Target, a DNA-binding response regulator: MTDQRPLRILLADDQALVRLGFRMVLEAEPDLCVVGEAVDGVEAVRLAAQTRPDVILMDVRMPALDGIEATRRIVAANPEARIIILTTFDLDEYAFGGLRAGASGFLLKDARPDDLTAAIRAVAAGDAAVSGRVTRAMLELFADRLPTTESAAPGDDPAAALTPREREILLAIADGLTNGEIGATFYLTESTVKTHVGRVLSKLHLRDRVHAVIFAYDNGLVDR

Starting minibinder: SAGDFFRLLAEYERNPRYRSAYDFIRDLGYSDEDMLEMLEITVEFFRERGERELYEEARRELEAFRAGKPPEERDPNNPPALIFGLVLALER

Modelled complex:
């Protein structure tokens, strides 16, 4: 029998009724428990350090310190932190800012309870709570407005540590393919794909697949 | 359910034509008597759960509604208890 303790969740949102709603969804699940509630970004940073939750649900628009900056500080202090950004709009620039700050994904606040709890469990297990396709769409929508002074020069290979197979896996991730789709493309089992993805993330020092997509885009590995 | 609350809240928040949650709930076809019941259910729900902040805010809103002075503008710091109350009423 495996040791089965509840996943420890921190809620960060300045609206009490929204926090109650999330608490009610989480209370219905025996494997999830709320270990703290923050009303602003400063409190979120403090409680994250104090309680060391497995997953943080982080609203992006909070007083004192917004959710993007709170995410950045939490991740800087604890690289193992797992943060899901909560947003009201699909393809939200604030949600994208949270991903760049180190969040493991985002959800709409009106996501179905099953989608919320599945995302929490996935993120706690080291996966991402947003598809590569959505991540790429956000990059195309919001990152094109920034000058890229670090366009890849000829001979510059930011993925030099990867084997040829690992590089193919990275490019497939950056194209937004799921592990199942990657497996179908390369004739690999989903388990084998997970192994390759783990090696890619480790070699490039990336937190999760969301950050692999961002890495590939920022380093000019993805055709625009 | 809490999922229904979030869905209705998102629909309300995404549509700026509604000046208040009262406009939104009326547009769904509910009367003032229905809204009074929604507020009363909400106040009691928060009281029973020991949600002190939410209880006090909902109680003030109920009193304002009874006095004929419901909120006329959105409150960015206080999501509308009325939408939560609709969900509670539908689940009874």
């Amino acid at each position: 029998m495996t040791d089965q303790r509840p996943l420890r969740i921190l809620l960060a949102d300045d609206q009490a009724l929204v926090r109650l709603g999330f608490r009610m969804v989480l209370e219905a699940e025996p494997d999830l428990c709320v270990v703290g509630e923050a009303v602003d970004g400063v409190e979120a940073v403090r409680l994250a350090a104090q309680t060391r939750p497995d997953v943080i649900l982080m609203d992006v628009r909070m007083p004192a310190l917004d959710g993007i900056e709170a995410t950045r500080r939490i991740v800087a202090a604890n690289p193992e932190a797992r943060i899901i950004i909560l947003t009201t709009f699909d393809l939200d620039e604030y949600a994208f800012g949270g991903l760049r700050a180190g969040a493991s994904g985002f959800l709409l606040k009106d996501a179905r309870p099953d989608d919320l709890t599945a995302a929490i469990r996935a993120v706690a297990a080291g996966d991402a709570a947003v598809s590569g396709r959505v991540t790429r769409a956000m990059l195309e929508l919001f990152a094109d407005r920034l000058p890229t002074t670090e366009s890849a020069a000829p001979g510059d290979d930011p993925a030099a540590a990867l084997t040829p197979r690992e590089r193919e896996i990275l490019l497939a991730i950056a194209d937004g393919l799921t592990n199942g789709e990657i497996g179908a493309t390369f004739y690999l089992t989903e388990s084998t794909v997970k192994t390759h993805v783990g090696r890619v993330l480790s070699k490039l020092h990336l937190r999760d697949r969301v950050h692999a997509v961002i890495f590939a885009y920022d380093n000019g590995l993805v055709d625009r | 359910s809490a999922g229904d609350f979030f869905r209705l809240l998102a629909e309300y928040e995404r549509n700026p034509r509604y000046r208040s949650a009262y406009d939104f709930i009326r547009d769904l076809g509910y009367s003032d008597e229905d809204m009074l019941e929604m507020l009363e259910i909400t106040v009691e729900f928060f009281r029973e759960r020991g949600e002190r902040e939410l209880y006090e805010e909902a109680r003030r809103e109920l009193e304002a509604f009874r006095a004929g002075k419901p909120p006329e503008e959105r409150d960015p710091n206080n999501p509308p208890a009325l939408i939560f109350g609709l969900v509670l009423a539908l689940e009874r």

The site centres on a largely nonpolar target helix bearing Leu17, Val18, Leu20, Gly21, Phe22 and Met24. Binder Phe5, Phe6, Phe45, Phe46, Leu54, Pro79 and Phe84 lie against it. At the edges, binder Arg14 pairs with target Asp110, and binder Glu51 with target Arg23. All structures and effects on binding here come from computation, not experiment.

Round 1, A2V+G3E+P71F+F84L, is predicted to impair binding. Binder Val2 adds contacts with target Met24 and Val25, and binder Glu3 forms a salt bridge to target Arg112, while position 71 stays off the interface. Binder Leu84 keeps target Leu17 but lacks the phenylalanine's reach to Met24. Losing the ring may outweigh the gains, though these effects cannot be separated.

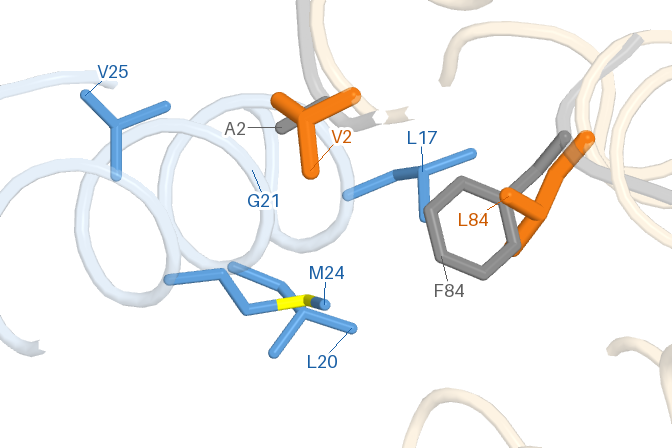
A2V and F84L by target Leu17, Gly21 and Met24, with old side chains gray, new ones orange and target residues blue. In every panel, a dashed line is a polar contact in that particular model; only those that persist from model to model count as bonds in the text.

In round 2, R7Q+A81L, the modelled interface improves, and this becomes the working design. The contacts explain little: binder Gln7 only grazes target Asp110 and Arg112, and binder Leu81 brushes target Leu17 as the alanine did. Removing a positive charge near target Arg112 might help, as might the larger nonpolar side chain.

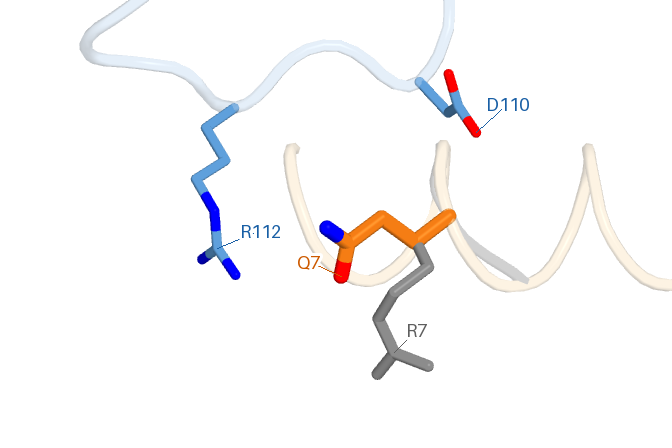
R7Q beside target Asp110 and Arg112.

Round 3, Q7L+R14N+F46W+F84Y, ranks far lower and is dropped, with no reliable placement of the binder. Asparagine is neutral and probably too short to replace binder Arg14's salt bridge to target Asp110 and hydrogen bond to the Thr88 backbone. Two binder rings on target Leu17 also change, so the cause is uncertain.

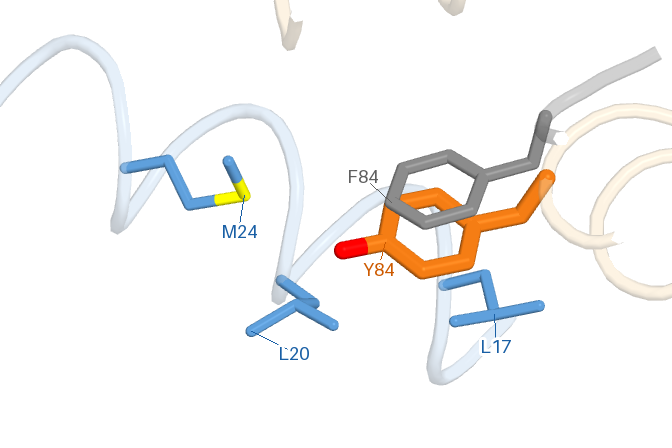
F84Y near target Leu17, Leu20 and Met24.

With F6S+E13D+F45L+P76M, round 4 underperforms badly in silico, and its binding mode is unresolved. Binder Phe6 covers target Val18, Gly21, Phe22 and Lys109 in the working design, a surface that small, polar serine could hardly fill. Shrinking binder Phe45, which rests on target Met24, may compound the loss.

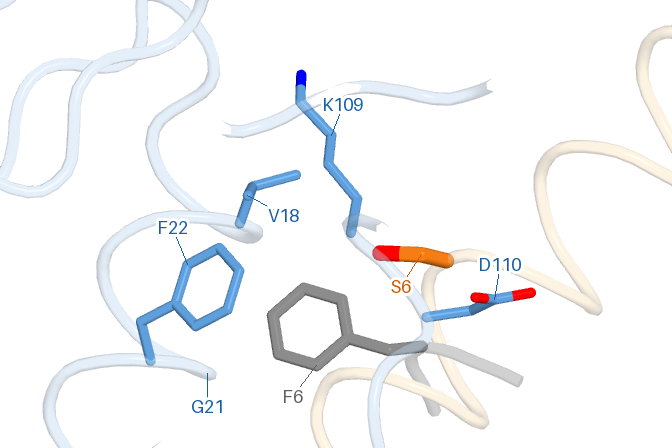
F6S facing target Val18, Gly21 and Phe22.

Round 5, S20N+I41G, leaves the ranking essentially unchanged and is not kept. Neither binder position, one in a loop and one in the third helix, holds a lasting contact with the target before or after.

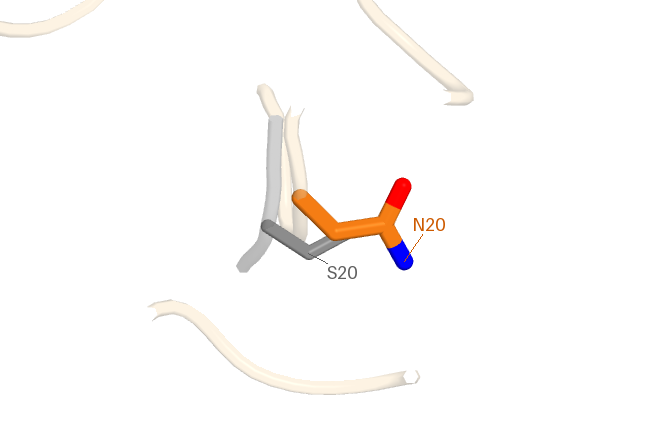
S20N, with no target residue near enough to draw.

Round 6, N78K+P79A, is expected to give a much weaker binder. Binder Pro79 lies against target Gln15 and Leu17, whereas neither Ala79 nor Lys78 holds onto the target. Binder Pro76 and Pro80 pick up contacts with those same residues, and binder Ala2 leaves target Gly21. Removing the rigid proline may let the loop settle differently.

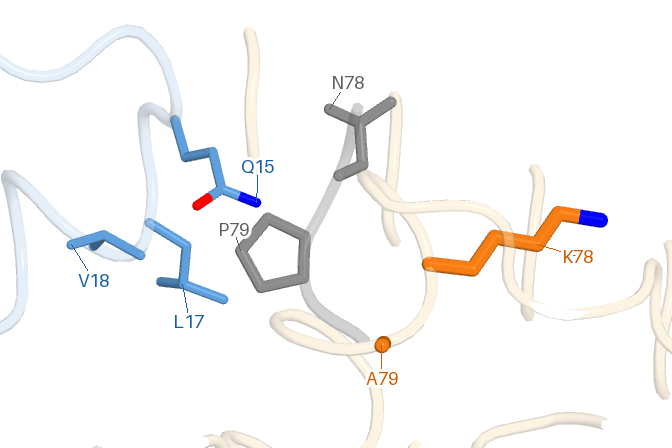
N78K and P79A near target Gln15, Leu17 and Val18.

The modelled interface deteriorates sharply in round 7, F5Y+R14K+F46N+P80K, leaving no dependable complex to inspect. Three substitutions bring polar groups to binder positions bordering target Leu17, where burying them would probably be costly. Binder Lys14 keeps its charge but may not reproduce arginine's double grip on target Asp110 and Thr88.

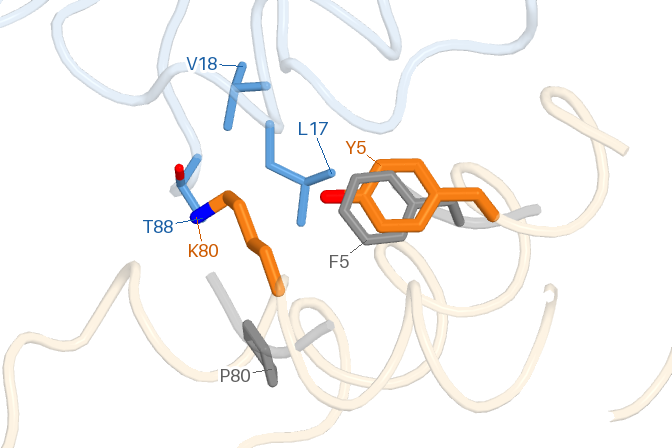
F5Y and P80K near target Leu17, Val18 and Thr88.

Round 8, S31T+N78K, ranks about level with the working design, which stays in place. Binder position 31 remains off the interface, Lys78 skims target Gln15 as the asparagine did, and binder Leu81 settles onto target Leu17. The lysine appears tolerated, pointing to P79A, at least in that setting, as the trouble in round 6.

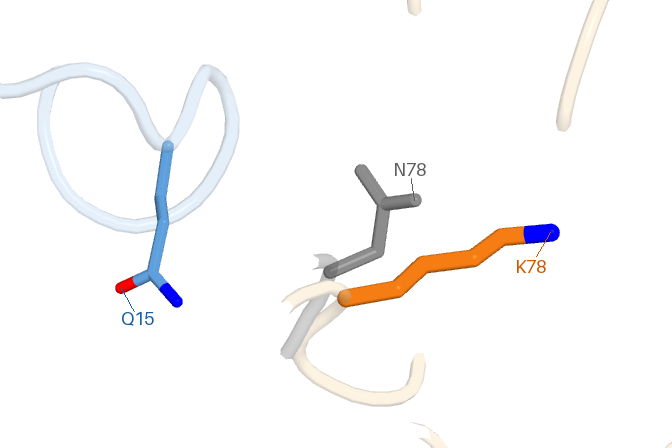
N78K beside target Gln15.

Round 9, A10I+F84Y, is predicted to impair binding severely, and no trustworthy arrangement emerges. Binder Ala10 sits against target Asp110, where branched isoleucine may not fit. Tyrosine at binder position 84 adds a hydroxyl near nonpolar target Leu17. It also appeared in round 3, but neither round isolates it.

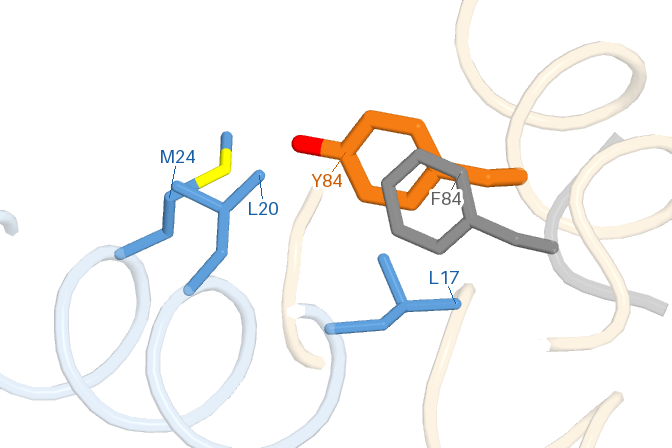
F84Y by target Leu17, Leu20 and Met24.

Round 10, F6L+L9Y+E51Q+L54M, falls far below the working design in silico, without a credible docked structure. The substitutions remove binder Phe6's ring from target Gly21 and Phe22, neutralize binder Glu51 opposite target Arg23, and replace binder Leu54 over target Ala16, Leu17 and Leu20. Any of these could matter, as could the bulkier binder Tyr9 near target Val18.

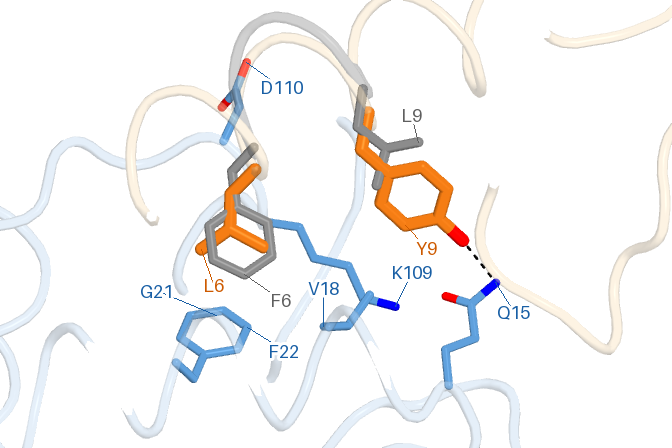
F6L and L9Y near target Val18, Gly21 and Phe22.

Round 11, T42D+N78K+P79A+F84W, outperforms the working design in silico and replaces it. Binder Phe84 engaged only target Leu17 in the round 2 design, while Trp84 spans Leu17, Leu20, Gly21 and Met24. Glycine's lack of a side chain plausibly leaves room for the broad indole.

Binder Ala79 now touches target Leu17 and makes a backbone hydrogen bond to Gln15, while binder Lys78 stays peripheral and Asp42 makes no stable contact. Since N78K+P79A fared poorly alone, T42D, F84W or both must change the picture. The contacts point toward tryptophan.

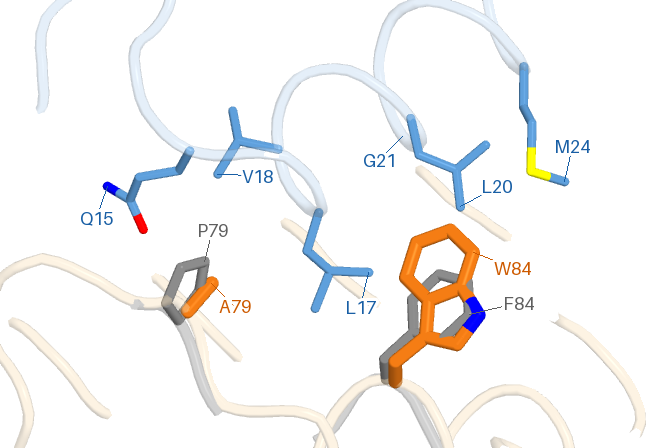
F84W and P79A along target Gln15, Leu17, Leu20, Gly21 and Met24.

Round 12, R49I+E51N+L54F+K78L, ranks much lower. Binder Ile49 removes a positive charge near target Arg23 but gives up contact with Met24. Binder Asn51 loses both the Arg23 salt bridge and contact with target Leu20. Binder Phe54 keeps the leucine's partners, yet binder Phe45 and Phe46 lose target Met24 and Leu20 respectively, suggesting that this flank loosens.

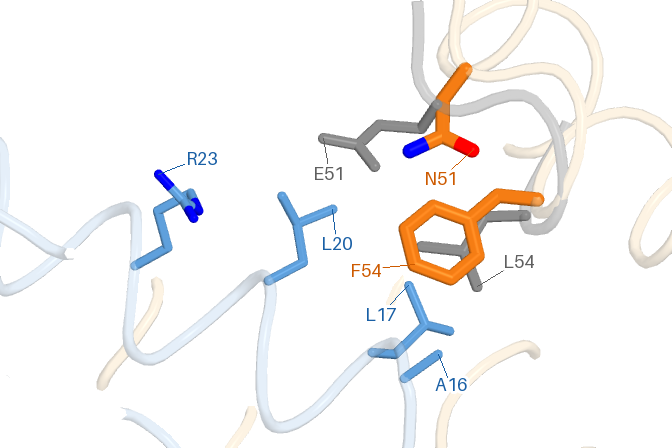
L54F and E51N by target Ala16, Leu17, Leu20 and Arg23.

Round 13, F5M+A10E, yields what is expected to be a weaker binder and is set aside. Binder Met5 still meets target Leu17, but binder Glu10 puts a negative charge against target Asp110. Binder Trp84 also slips off target Leu20 and Gly21. Charge repulsion and looser packing are both plausible causes.

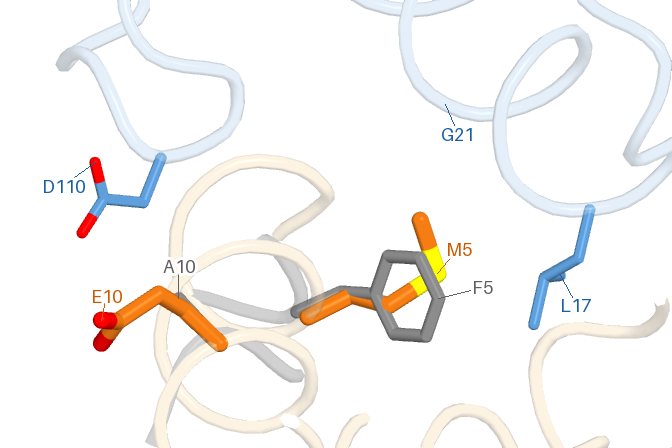
A10E and F5M near target Asp110, Leu17 and Gly21.

In round 14, A79V+W84I, the modelled interface deteriorates greatly. Binder Val79 keeps the backbone hydrogen bond and adds packing against target Gln15, but binder Ile84 reaches only Leu17 of tryptophan's four target partners. Binder Arg14 also loses its hydrogen bond to target Thr88. The missing indole is the likelier cause.

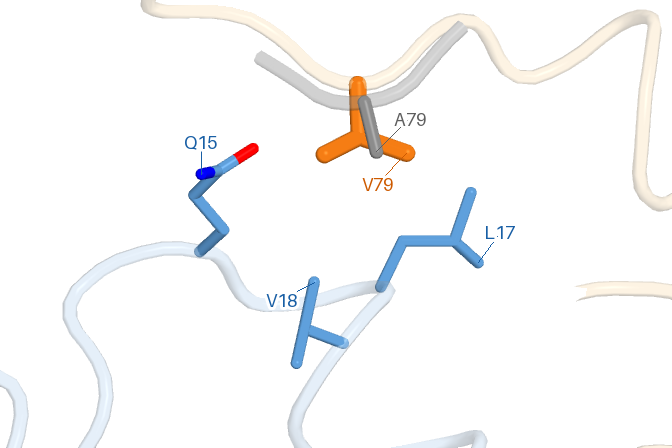
A79V beside target Gln15, Leu17 and Val18.

Round 15, F6V+A10K+L81S+W84L, ranks far lower, with the binder's position left uncertain. Both binder rings over target Gly21 give way to smaller aliphatic side chains, and binder position 81 turns polar beside target Leu17. Binder Lys10 could in principle pair with target Asp110, but any benefit is hidden.

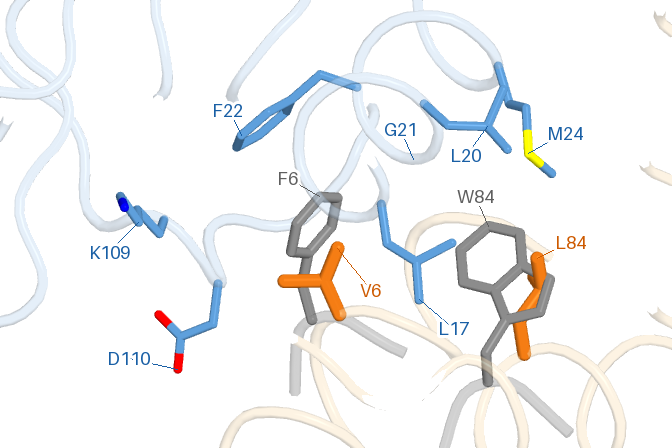
F6V and W84L near target Leu17, Gly21, Phe22 and Met24.

The best design overall is that of round 11, carrying R7Q+T42D+N78K+P79A+A81L+F84W. It ranks far above the start, and its interface is predicted with confidence.

Final sequence: SAGDFFQLLAEYERNPRYRSAYDFIRDLGYSDEDMLEMLEIDVEFFRERGERELYEEARRELEAFRAGKPPEERDPNKAPLLIWGLVLALER

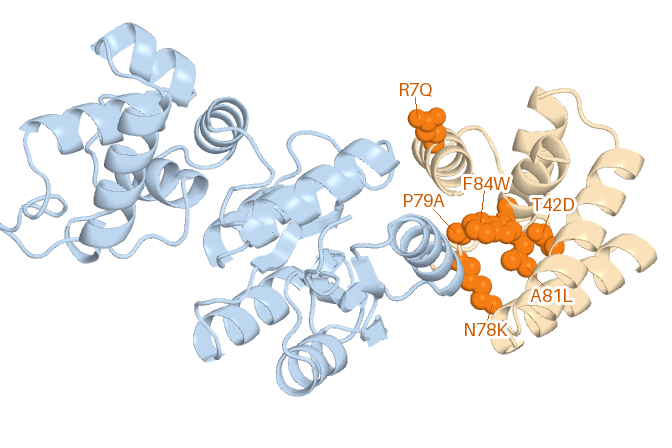
The final complex, target pale blue and binder pale orange, with side chains that differ from the start as orange spheres.

The predictions favor broad nonpolar coverage of this target's helix. Large binder rings flank target Gly21, with Phe6 extending to Val18 and Phe22, and Trp84 to Leu17, Leu20 and Met24. Binder Phe5, Phe46, Leu54 and Leu81 enclose target Leu17, while binder Phe45 covers Met24. At the edges, they favor binder Arg14 for target Asp110 and Thr88, an acid at binder position 51 for target Arg23, and a small, neutral residue at binder position 10. Binder Ala79 can bond to target Gln15 through its backbone, but is favored only alongside the other round 11 substitutions.

The models argue against shrinking the rings at binder positions 6 and 84, adding polar groups around target Leu17, placing an acid against target Asp110, or breaking either salt bridge. Because every round changes several residues, these preferences remain inferences from combined substitutions.